Nanobody substitutions against a Cytophagales cytidine deaminase

Target, cytidine deaminase from Cytophagales: MKSLKLEIPLTSYATEAELPLDEQTLVEQARQATYKSYAPYSNFHVGAALLLEDGTIFTAGNQENAAFPSGSCAERSAVFYVGSNYPDKKIKAIAVLARPGTGDVFQAVSPCGNCRQSLLEYEHRQKQPIRLLMLQPKGGIIAMDSIADLLPVKFDADDLFGK

Starting nanobody binder, numbered sequentially along its chain: QVQLVESGGGLVQAGGSLRLSCAASGRTSDLLLMGWFRQAPGKERDIVAAIFWSTGLTYYADSVKGRFTISRDNAKNTVYLQMNSLKPEDTAVYYCNAQLSGHIYRPDDGSWGQGTQVTVSS

Predicted starting complex, target first:
Amino acid sequence: MKSLKLEIPLTSYATEAELPLDEQTLVEQARQATYKSYAPYSNFHVGAALLLEDGTIFTAGNQENAAFPSGSCAERSAVFYVGSNYPDKKIKAIAVLARPGTGDVFQAVSPCGNCRQSLLEYEHRQKQPIRLLMLQPKGGIIAMDSIADLLPVKFDADDLFGK
Amino acid sequence: QVQLVESGGGLVQAGGSLRLSCAASGRTSDLLLMGWFRQAPGKERDIVAAIFWSTGLTYYADSVKGRFTISRDNAKNTVYLQMNSLKPEDTAVYYCNAQLSGHIYRPDDGSWGQGTQVTVSS
Repeated sequence: MKSLKLEIPLTSYATEAELPLDEQTLVEQARQATYKSYAPYSNFHVGAALLLEDGTIFTAGNQENAAFPSGSCAERSAVFYVGSNYPDKKIKAIAVLARPGTGDVFQAVSPCGNCRQSLLEYEHRQKQPIRLLMLQPKGGIIAMDSIADLLPVKFDADDLFGK
Repeated sequence: QVQLVESGGGLVQAGGSLRLSCAASGRTSDLLLMGWFRQAPGKERDIVAAIFWSTGLTYYADSVKGRFTISRDNAKNTVYLQMNSLKPEDTAVYYCNAQLSGHIYRPDDGSWGQGTQVTVSS
């Protein structure tokens, strides 16, 4: 028996002010995107913002459905729009956060497994990492350099085609 | 659309202070951030400072940290730039900028003021 170890680097920023301006703007756009949420069943509003290499930012909120599997998370809504309408643009970063209830209190959230796999497809297609920014409860940020780091034993087109 | 009116520029001796104001009017419900840029003759327009409208989080260019302070008054939709310890290198036209939130954000789509001259004599 051999034990293997995989290390995944994380970067911790004590405050959003440590980020470059475009990433500070990205996080704020993700906050505002929580107000685009349609979440009558969970009252859990998720916002996502995608930063393209040209500085353009796209946002989405989660869209719930009475038939729960028919809903879409904020991340998938944003990345499918970008993938369809701007297929030649590279995605530099994504920010994701939540606003539970009716207040203005924001909460850390990580992408769900379905959203991780959806984001990974576009990271693979563009051949460049997508940086992830996650809000922390006290206003700090945890950053990961790549969506693949959320899926340490991943499945992508290389696996499908035996590469 | 958002309309921006700057004021507070002028001539000042090195080491002096000025306070710029920028009042926003029109469709201000979607303000994401407001800020100040400056342009010296023959140079590109550079960011000076910005403030995020909902959180009050501030950003400063390295050249002005510790000397300039950006603040806001949400009730008046007004941003202020307090400029202390002014240097001749701070001489420029200062432009107010406002960015709106939205489904698609492009950094070039913001609203700009007409600019106010700041001149720092040695």

All structures and binding effects here are computational predictions, not experimental measurements.

1. Binder Leu33, in CDR1, has no steady target contact, while Gly102, in CDR3, grazes target Gln29, Lys36 and Thr59. Is L33I/G102L tolerated without loss of affinity? Prediction: No, affinity is lost, and the starting design remains the current lead. Ile33 packs against target Thr25, but Leu102 adds no firm contact. The loop may need glycine's flexibility, though either substitution could be responsible.

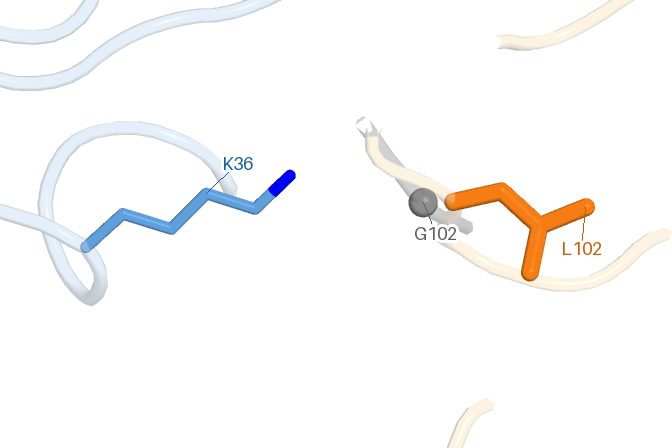
G102L near target Lys36, with the old side chain gray, the new one orange and target residues blue. In every panel, a dashed line is a polar contact in that particular model; the text counts only contacts that most of the models share.

2. Binder Thr55, in CDR2, only brushes target Glu28 and Arg31. Is T55R likely to make the binder stickier? Prediction: Yes, likely stickier, and this candidate becomes the current lead. Arg55 packs against target Arg31. Arginines can stack despite their like charges, which may help here, but this contact only partly explains the gain.

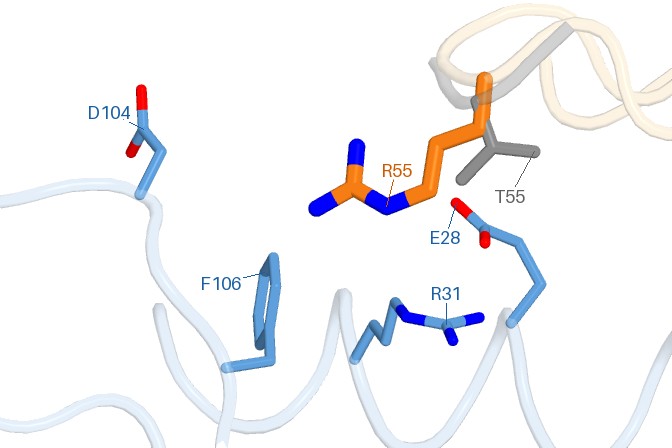
T55R with target Glu28, Arg31, Asp104 and Phe106.

3. Binder Leu33 now skims target Leu21. Binder Tyr105, in CDR3, rests on target Thr25 and Ile57 and pairs backbones with Ile57. Does L33K/Y105R improve binding, or is it a liability? Prediction: It improves binding, and both substitutions are carried forward. Lys33 hydrogen-bonds to target Thr25, while Arg105 keeps the backbone pairing without the ring's packing. Binder Leu100 and Gly102 gain backbone hydrogen bonds to target Gln29 and Thr59, respectively, and binder Ser101 settles against target Gln32. The pair seems to seat CDR3 better.

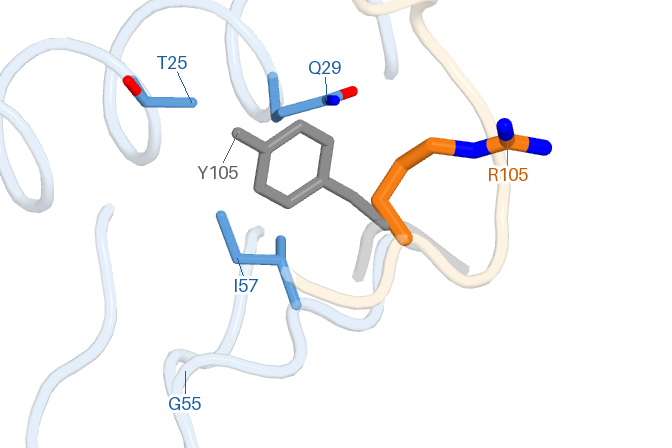
Y105R with target Thr25, Gln29, Gly55 and Ile57.

4. Binder Leu32, in CDR1, lies against helical Glu28 and Gln29 of the target. In the current lead, binder Arg55 both contacts target Arg31 and forms a salt bridge with target Glu16. Is the L32A/R55N variant worth pursuing? Prediction: No, it binds far worse. Ala32 and Asn55 hardly reach those partners. Shorter side chains probably cost both packing and charge attraction.

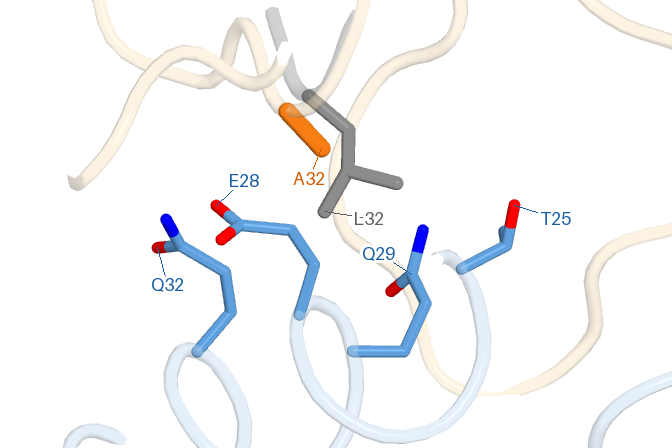
L32A with target Thr25, Glu28, Gln29 and Gln32.

5. Binder Leu57, in CDR2, sits against target Glu16 and Ala17, and binder Arg106, in CDR3, hydrogen-bonds to target Tyr86. Does L57K/R106E give the target a stronger partner than the current lead? Prediction: No, a much weaker one. Lys57 finds no stable contact, and Glu106 only grazes target Thr56. The pose shifts, breaking binder Lys33's bond to target Thr25 and the backbone bonds from binder Gly102 and His103 to target Thr59. Losing both outlying contacts may unsettle the center.

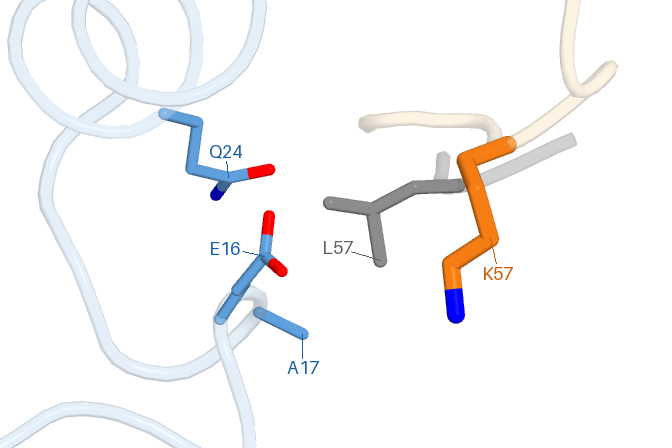
L57K with target Glu16, Ala17 and Gln24.

6. Binder Tyr59, in CDR2, covers target Leu21, and binder Pro107, in CDR3, rests on target Gly55. Does Y59E/P107E hurt or help binding? Prediction: It hurts badly. No reliable pose emerges, so new contacts cannot be described. Glutamate would plausibly be a poor cover for a hydrophobic leucine, and removing proline may loosen CDR3.

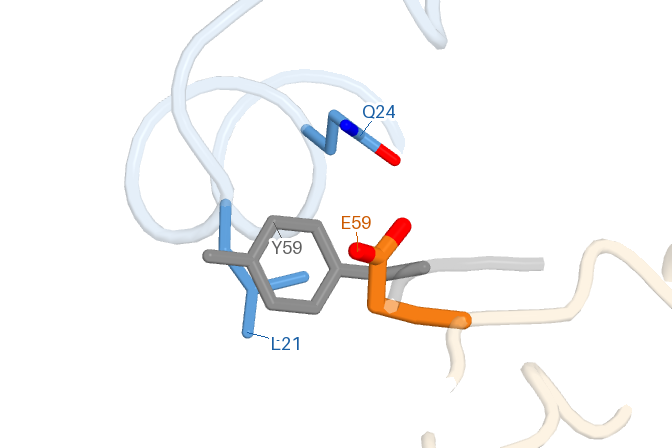
Y59E with target Leu21 and Gln24.

7. In CDR2, binder Phe52 spans target Leu21, Gln24, Thr25 and Glu28, while binder Ser54 hydrogen-bonds to that Glu28. Is F52H/S54K tolerated without loss of affinity? Prediction: No, much affinity is lost. His52 packs and hydrogen-bonds only with target Gln24, and Lys54 merely brushes target Gln32. Binder Gly102 and His103 lose backbone bonds to target Thr59. The smaller, more polar ring probably cannot replace phenylalanine's broad coverage of the helix.

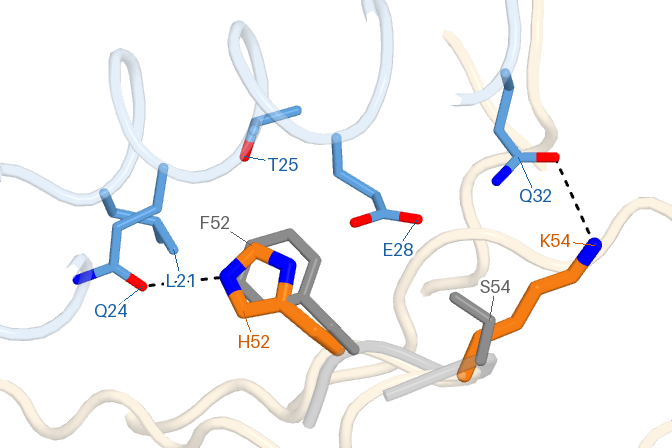
F52H/S54K with target Leu21, Gln24, Thr25, Glu28 and Gln32.

8. Binder Leu57 contacts target Glu16 and Ala17, and binder Gly102 makes backbone hydrogen bonds to target Gln29 and Thr59. Is L57S/G102Q likely to make the binder stickier? Prediction: No, likely far less sticky. Ser57 has no lasting contact, Gln102 loses glycine's bonds, and binder Leu100 releases target Gln29. A side chain at 102 may disturb the loop's fit, compounding the lost leucine packing.

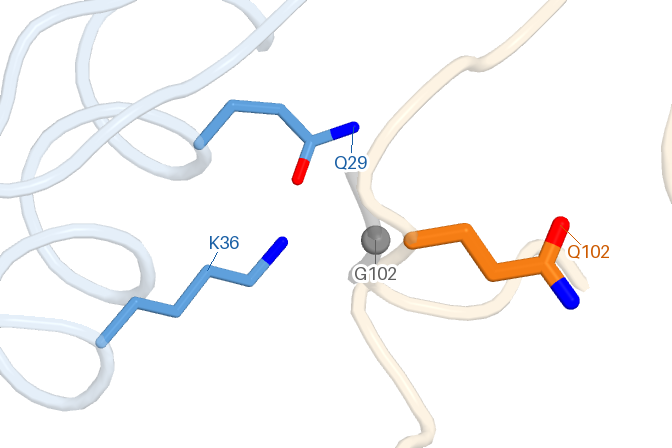
G102Q with target Gln29 and Lys36.

9. Binder Gly102 bonds through its backbone to target Gln29 and Thr59, and binder Arg106 bonds to target Tyr86. Does G102L/R106Y improve binding, or is it a liability? Prediction: It's a liability. Tyr106 preserves the Tyr86 bond and adds packing on target Thr56, and binder His103 gains a backbone bond to target Thr59. However, Leu102 retains only the Gln29 bond, and binder Leu100 loses its own. Replacing glycine is again the likelier cost.

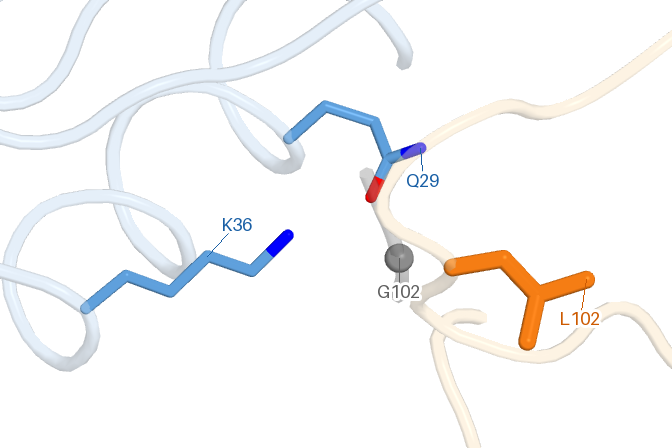
G102L with target Gln29 and Lys36.

10. Binder Lys33 hydrogen-bonds to target Thr25, while binder Leu57 leans on target Glu16 and Ala17. Is the K33I/L57K variant worth pursuing? Prediction: No, it binds much worse. Ile33 packs on Thr25 but cannot hydrogen-bond through its side chain, and Lys57 again finds no steady partner. Binder Leu100 and Gly102 lose their bonds to target Gln29, suggesting that these changes affect how CDR3 sits.

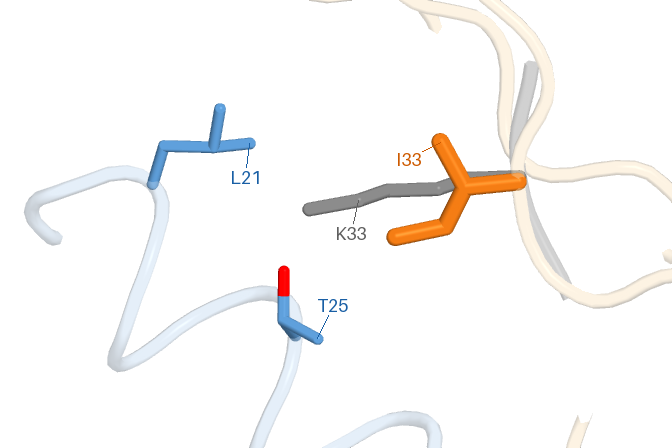
K33I with target Leu21 and Thr25.

11. Binder Lys33 bonds to target Thr25, and binder His103, in CDR3, engages the backbone of target Thr59 with both its backbone and its side chain. Does K33Y/H103F give the target a stronger partner? Prediction: No, a far weaker one. Tyr33 only skims target Leu21 and Thr25. Phe103 keeps the backbone pairing and packs on target Lys36. Binder Tyr59 gains packing on target Pro20 and Gln24, but binder Leu100 releases target Gln29. Losing lysine's hydrogen bond is a plausible cause, shared with the previous candidate.

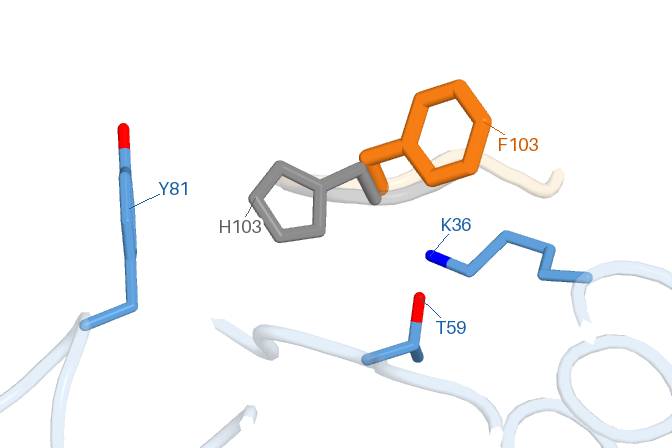
H103F with target Lys36, Thr59 and Tyr81.

12. Binder Arg105 pairs backbones with target Ile57, and binder Arg106 hydrogen-bonds to target Tyr86. Does R105M/R106S hurt or help binding? Prediction: It hurts. Met105 maintains the pairing and packs on target Gln29, while Ser106 just grazes target Thr56. Binder Leu100 and Gly102 lose their Gln29 bonds, perhaps because methionine intrudes there, and serine seems too short to reach Tyr86.

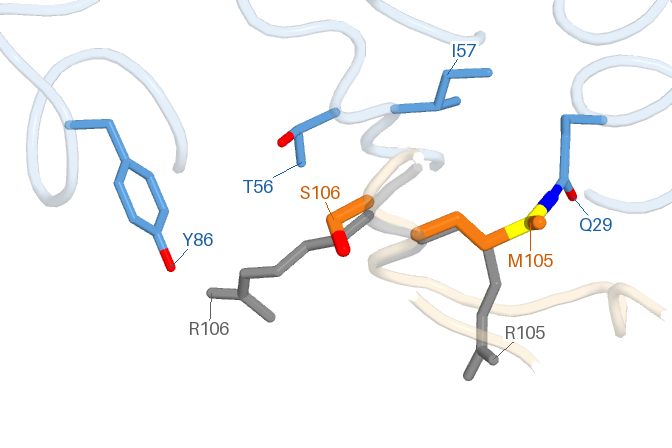
R105M/R106S with target Gln29, Thr56, Ile57 and Tyr86.

13. Binder Leu57 packs against target Glu16 and Ala17, and binder Arg105 holds target Ile57 through its backbone. Is L57R/R105Y tolerated without loss of affinity? Prediction: No, affinity falls. Arg57 packs and forms a salt bridge with target Glu16 and hydrogen-bonds to target Gln24, but approaches the like-charged target Arg31. The restored Tyr105 regains its original packing, yet binder Leu100 and Gly102 let go of target Gln29. Repulsion and poorer loop seating may outweigh the added contacts.

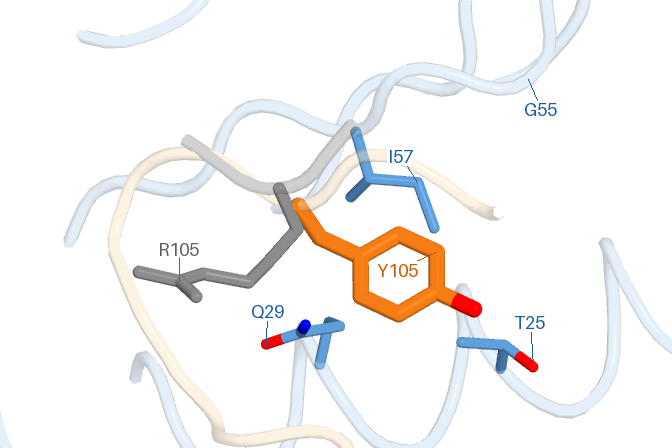
R105Y with target Thr25, Gln29, Gly55 and Ile57.

14. Binder Tyr59 rests on target Leu21, and binder Arg105 pairs with the backbone of target Ile57. Is Y59K/R105N likely to make the binder stickier? Prediction: No, likely less sticky. Lys59 still contacts Leu21 and bonds to the backbone of target Leu19. Asn105 keeps the pairing and adds hydrogen bonds to target Gln29 and the Ile57 backbone. These contacts do not explain the decline, though lysine may cover Leu21 less well than a ring.

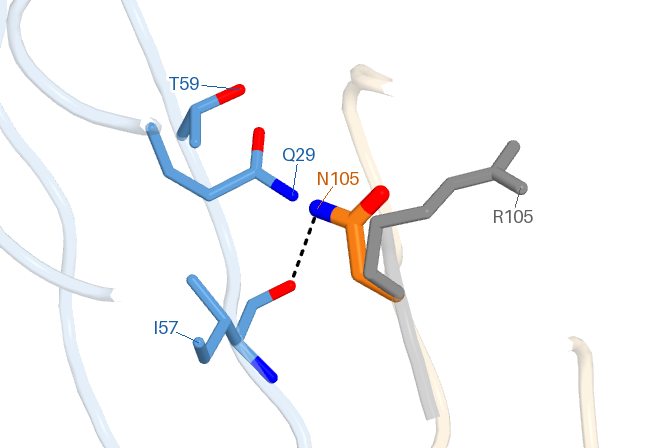
R105N with target Gln29, Ile57 and Thr59.

15. Binder Ser54 hydrogen-bonds to target Glu28, and binder Leu100, in CDR3, bonds through its backbone to target Gln29. Does S54H/L100Y improve binding, or is it a liability? Prediction: It improves binding, making this candidate the current lead. His54 only brushes target Glu28 and Gln32, while Tyr100 retains the backbone bond. Binder Ile104 moves from target Phe58 to pack and pair backbones with target Ile57. Binder His103 gains packing on target Thr59, though it and Gly102 lose backbone bonds there. The benefit may come indirectly from this rearrangement, and neither substitution can be credited alone.

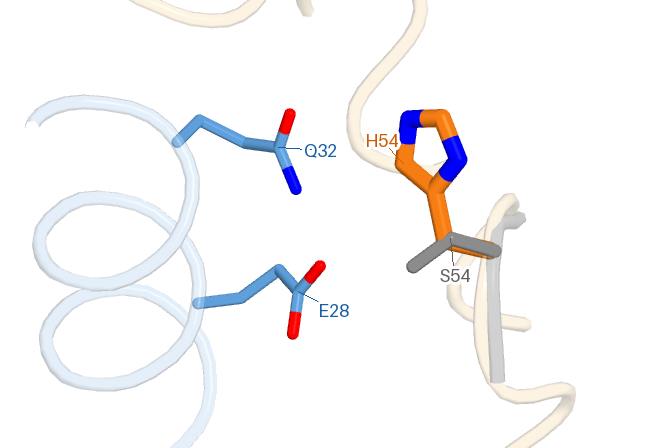
S54H with target Glu28 and Gln32.

16. Binder His103 now packs on target Phe58 and Thr59 and hydrogen-bonds to the Thr59 backbone. Is the H103I variant worth pursuing? Prediction: Not for binding; it is about unchanged, so histidine stays. Ile103 packs on target Lys36 and pairs backbones with Thr59, which binder Gly102 also regains. Binder Ile104 leaves target Ile57 for Phe58 and Tyr81. The two arrangements appear comparably good, suggesting that histidine's side-chain bond is dispensable.

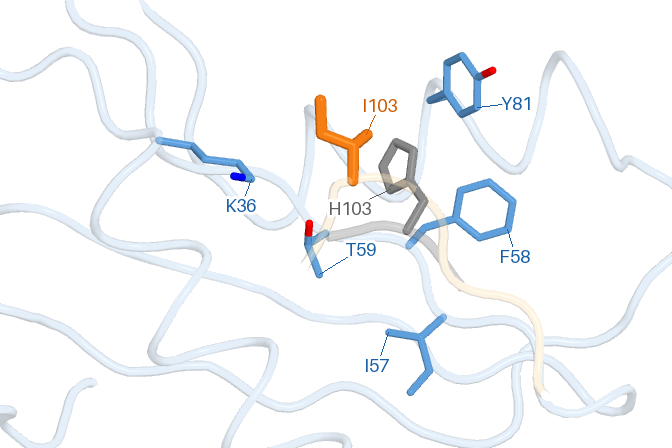
H103I with target Lys36, Ile57, Phe58, Thr59 and Tyr81.

17. Binder Thr58, in CDR2, has no steady target contact, while its neighbor Tyr59 covers target Leu21. Does T58A/Y59I give the target a stronger partner? Prediction: No, a much weaker one. Ala58 remains unengaged and Ile59 still touches Leu21, but binder Phe52 loses its packing there. Binder Arg55 gains a salt bridge with target Glu28, evidently without compensating. Tyrosine's ring may help organize the hydrophobic cluster around Leu21.

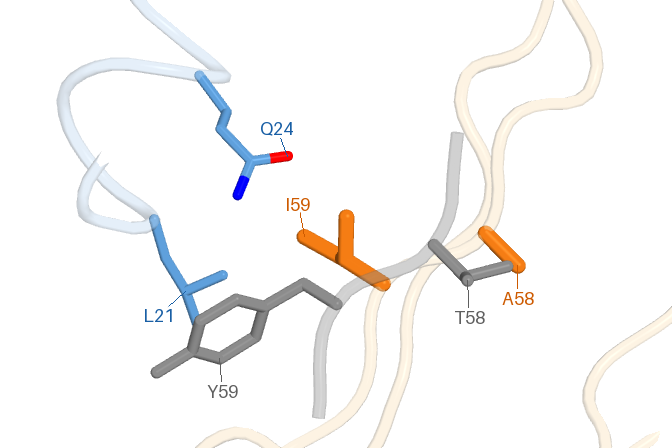
T58A/Y59I with target Leu21 and Gln24.

18. Binder Leu32 packs against target Glu28 and Gln29, and binder Gly102 makes a backbone bond to that Gln29. Does L32P/G102S hurt or help binding? Prediction: It hurts greatly, and the current lead stands. The model finds no trustworthy pose, so any explanation is tentative. Proline may distort CDR1, while serine may restrict CDR3.

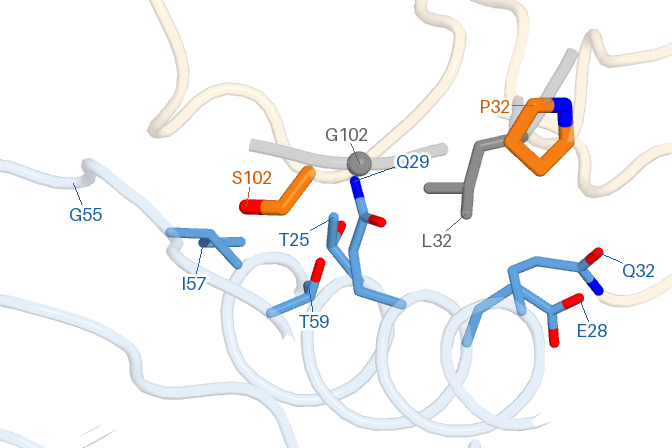
L32P/G102S laid onto the earlier design's pose, with target Thr25, Glu28, Gln29, Gln32, Ile57 and Thr59.

The best design is candidate 15, carrying L33K/S54H/T55R/L100Y/Y105R. It has a confidently modelled interface and is predicted to bind far better than the starting nanobody.

Final sequence: QVQLVESGGGLVQAGGSLRLSCAASGRTSDLLKMGWFRQAPGKERDIVAAIFWHRGLTYYADSVKGRFTISRDNAKNTVYLQMNSLKPEDTAVYYCNAQYSGHIRRPDDGSWGQGTQVTVSS

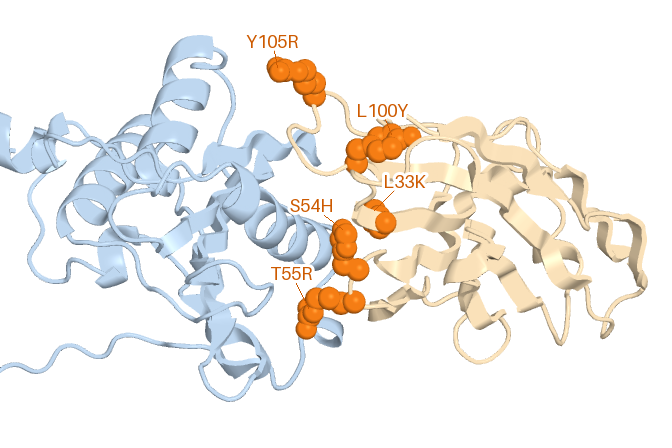
The final complex, with the target pale blue, the binder pale orange and side chains that differ from the start as orange spheres.

The predictions favor a binder that covers the target helix from Leu21 to Gln32 and lays CDR3 along the target strand from Ile57 to Thr59. On the helix, they favor aromatic binder Phe52 and Tyr59 with framework Ile47 around target Leu21, hydrophobic binder Leu32 against target Glu28 and Gln29, and binder Lys33 as a hydrogen-bond donor to target Thr25. Binder Arg55, the only substitution to improve predicted binding alone, supplies a long, positive side chain that reaches target Glu16 and Arg31.

In CDR3, the favored contacts rely heavily on the backbone: binder Tyr100 and Gly102 bond to target Gln29, and binder Ile104 pairs with and packs on target Ile57. Binder position 103 accepts histidine or isoleucine beside target Thr59, and His54 and Tyr100 are favored as a pair.

The predictions argue against adding a side chain at binder position 102, shrinking Leu32, or replacing Lys33, Phe52 or Tyr59. Candidates replacing binder Leu57, Arg105 or Arg106 also fare worse, although these residues make no steady contact in the final model. All these cautions come from paired substitutions, so individual blame is uncertain. Extra local contacts are a poor guide, especially when they come at the cost of CDR3's backbone bonds to target Gln29.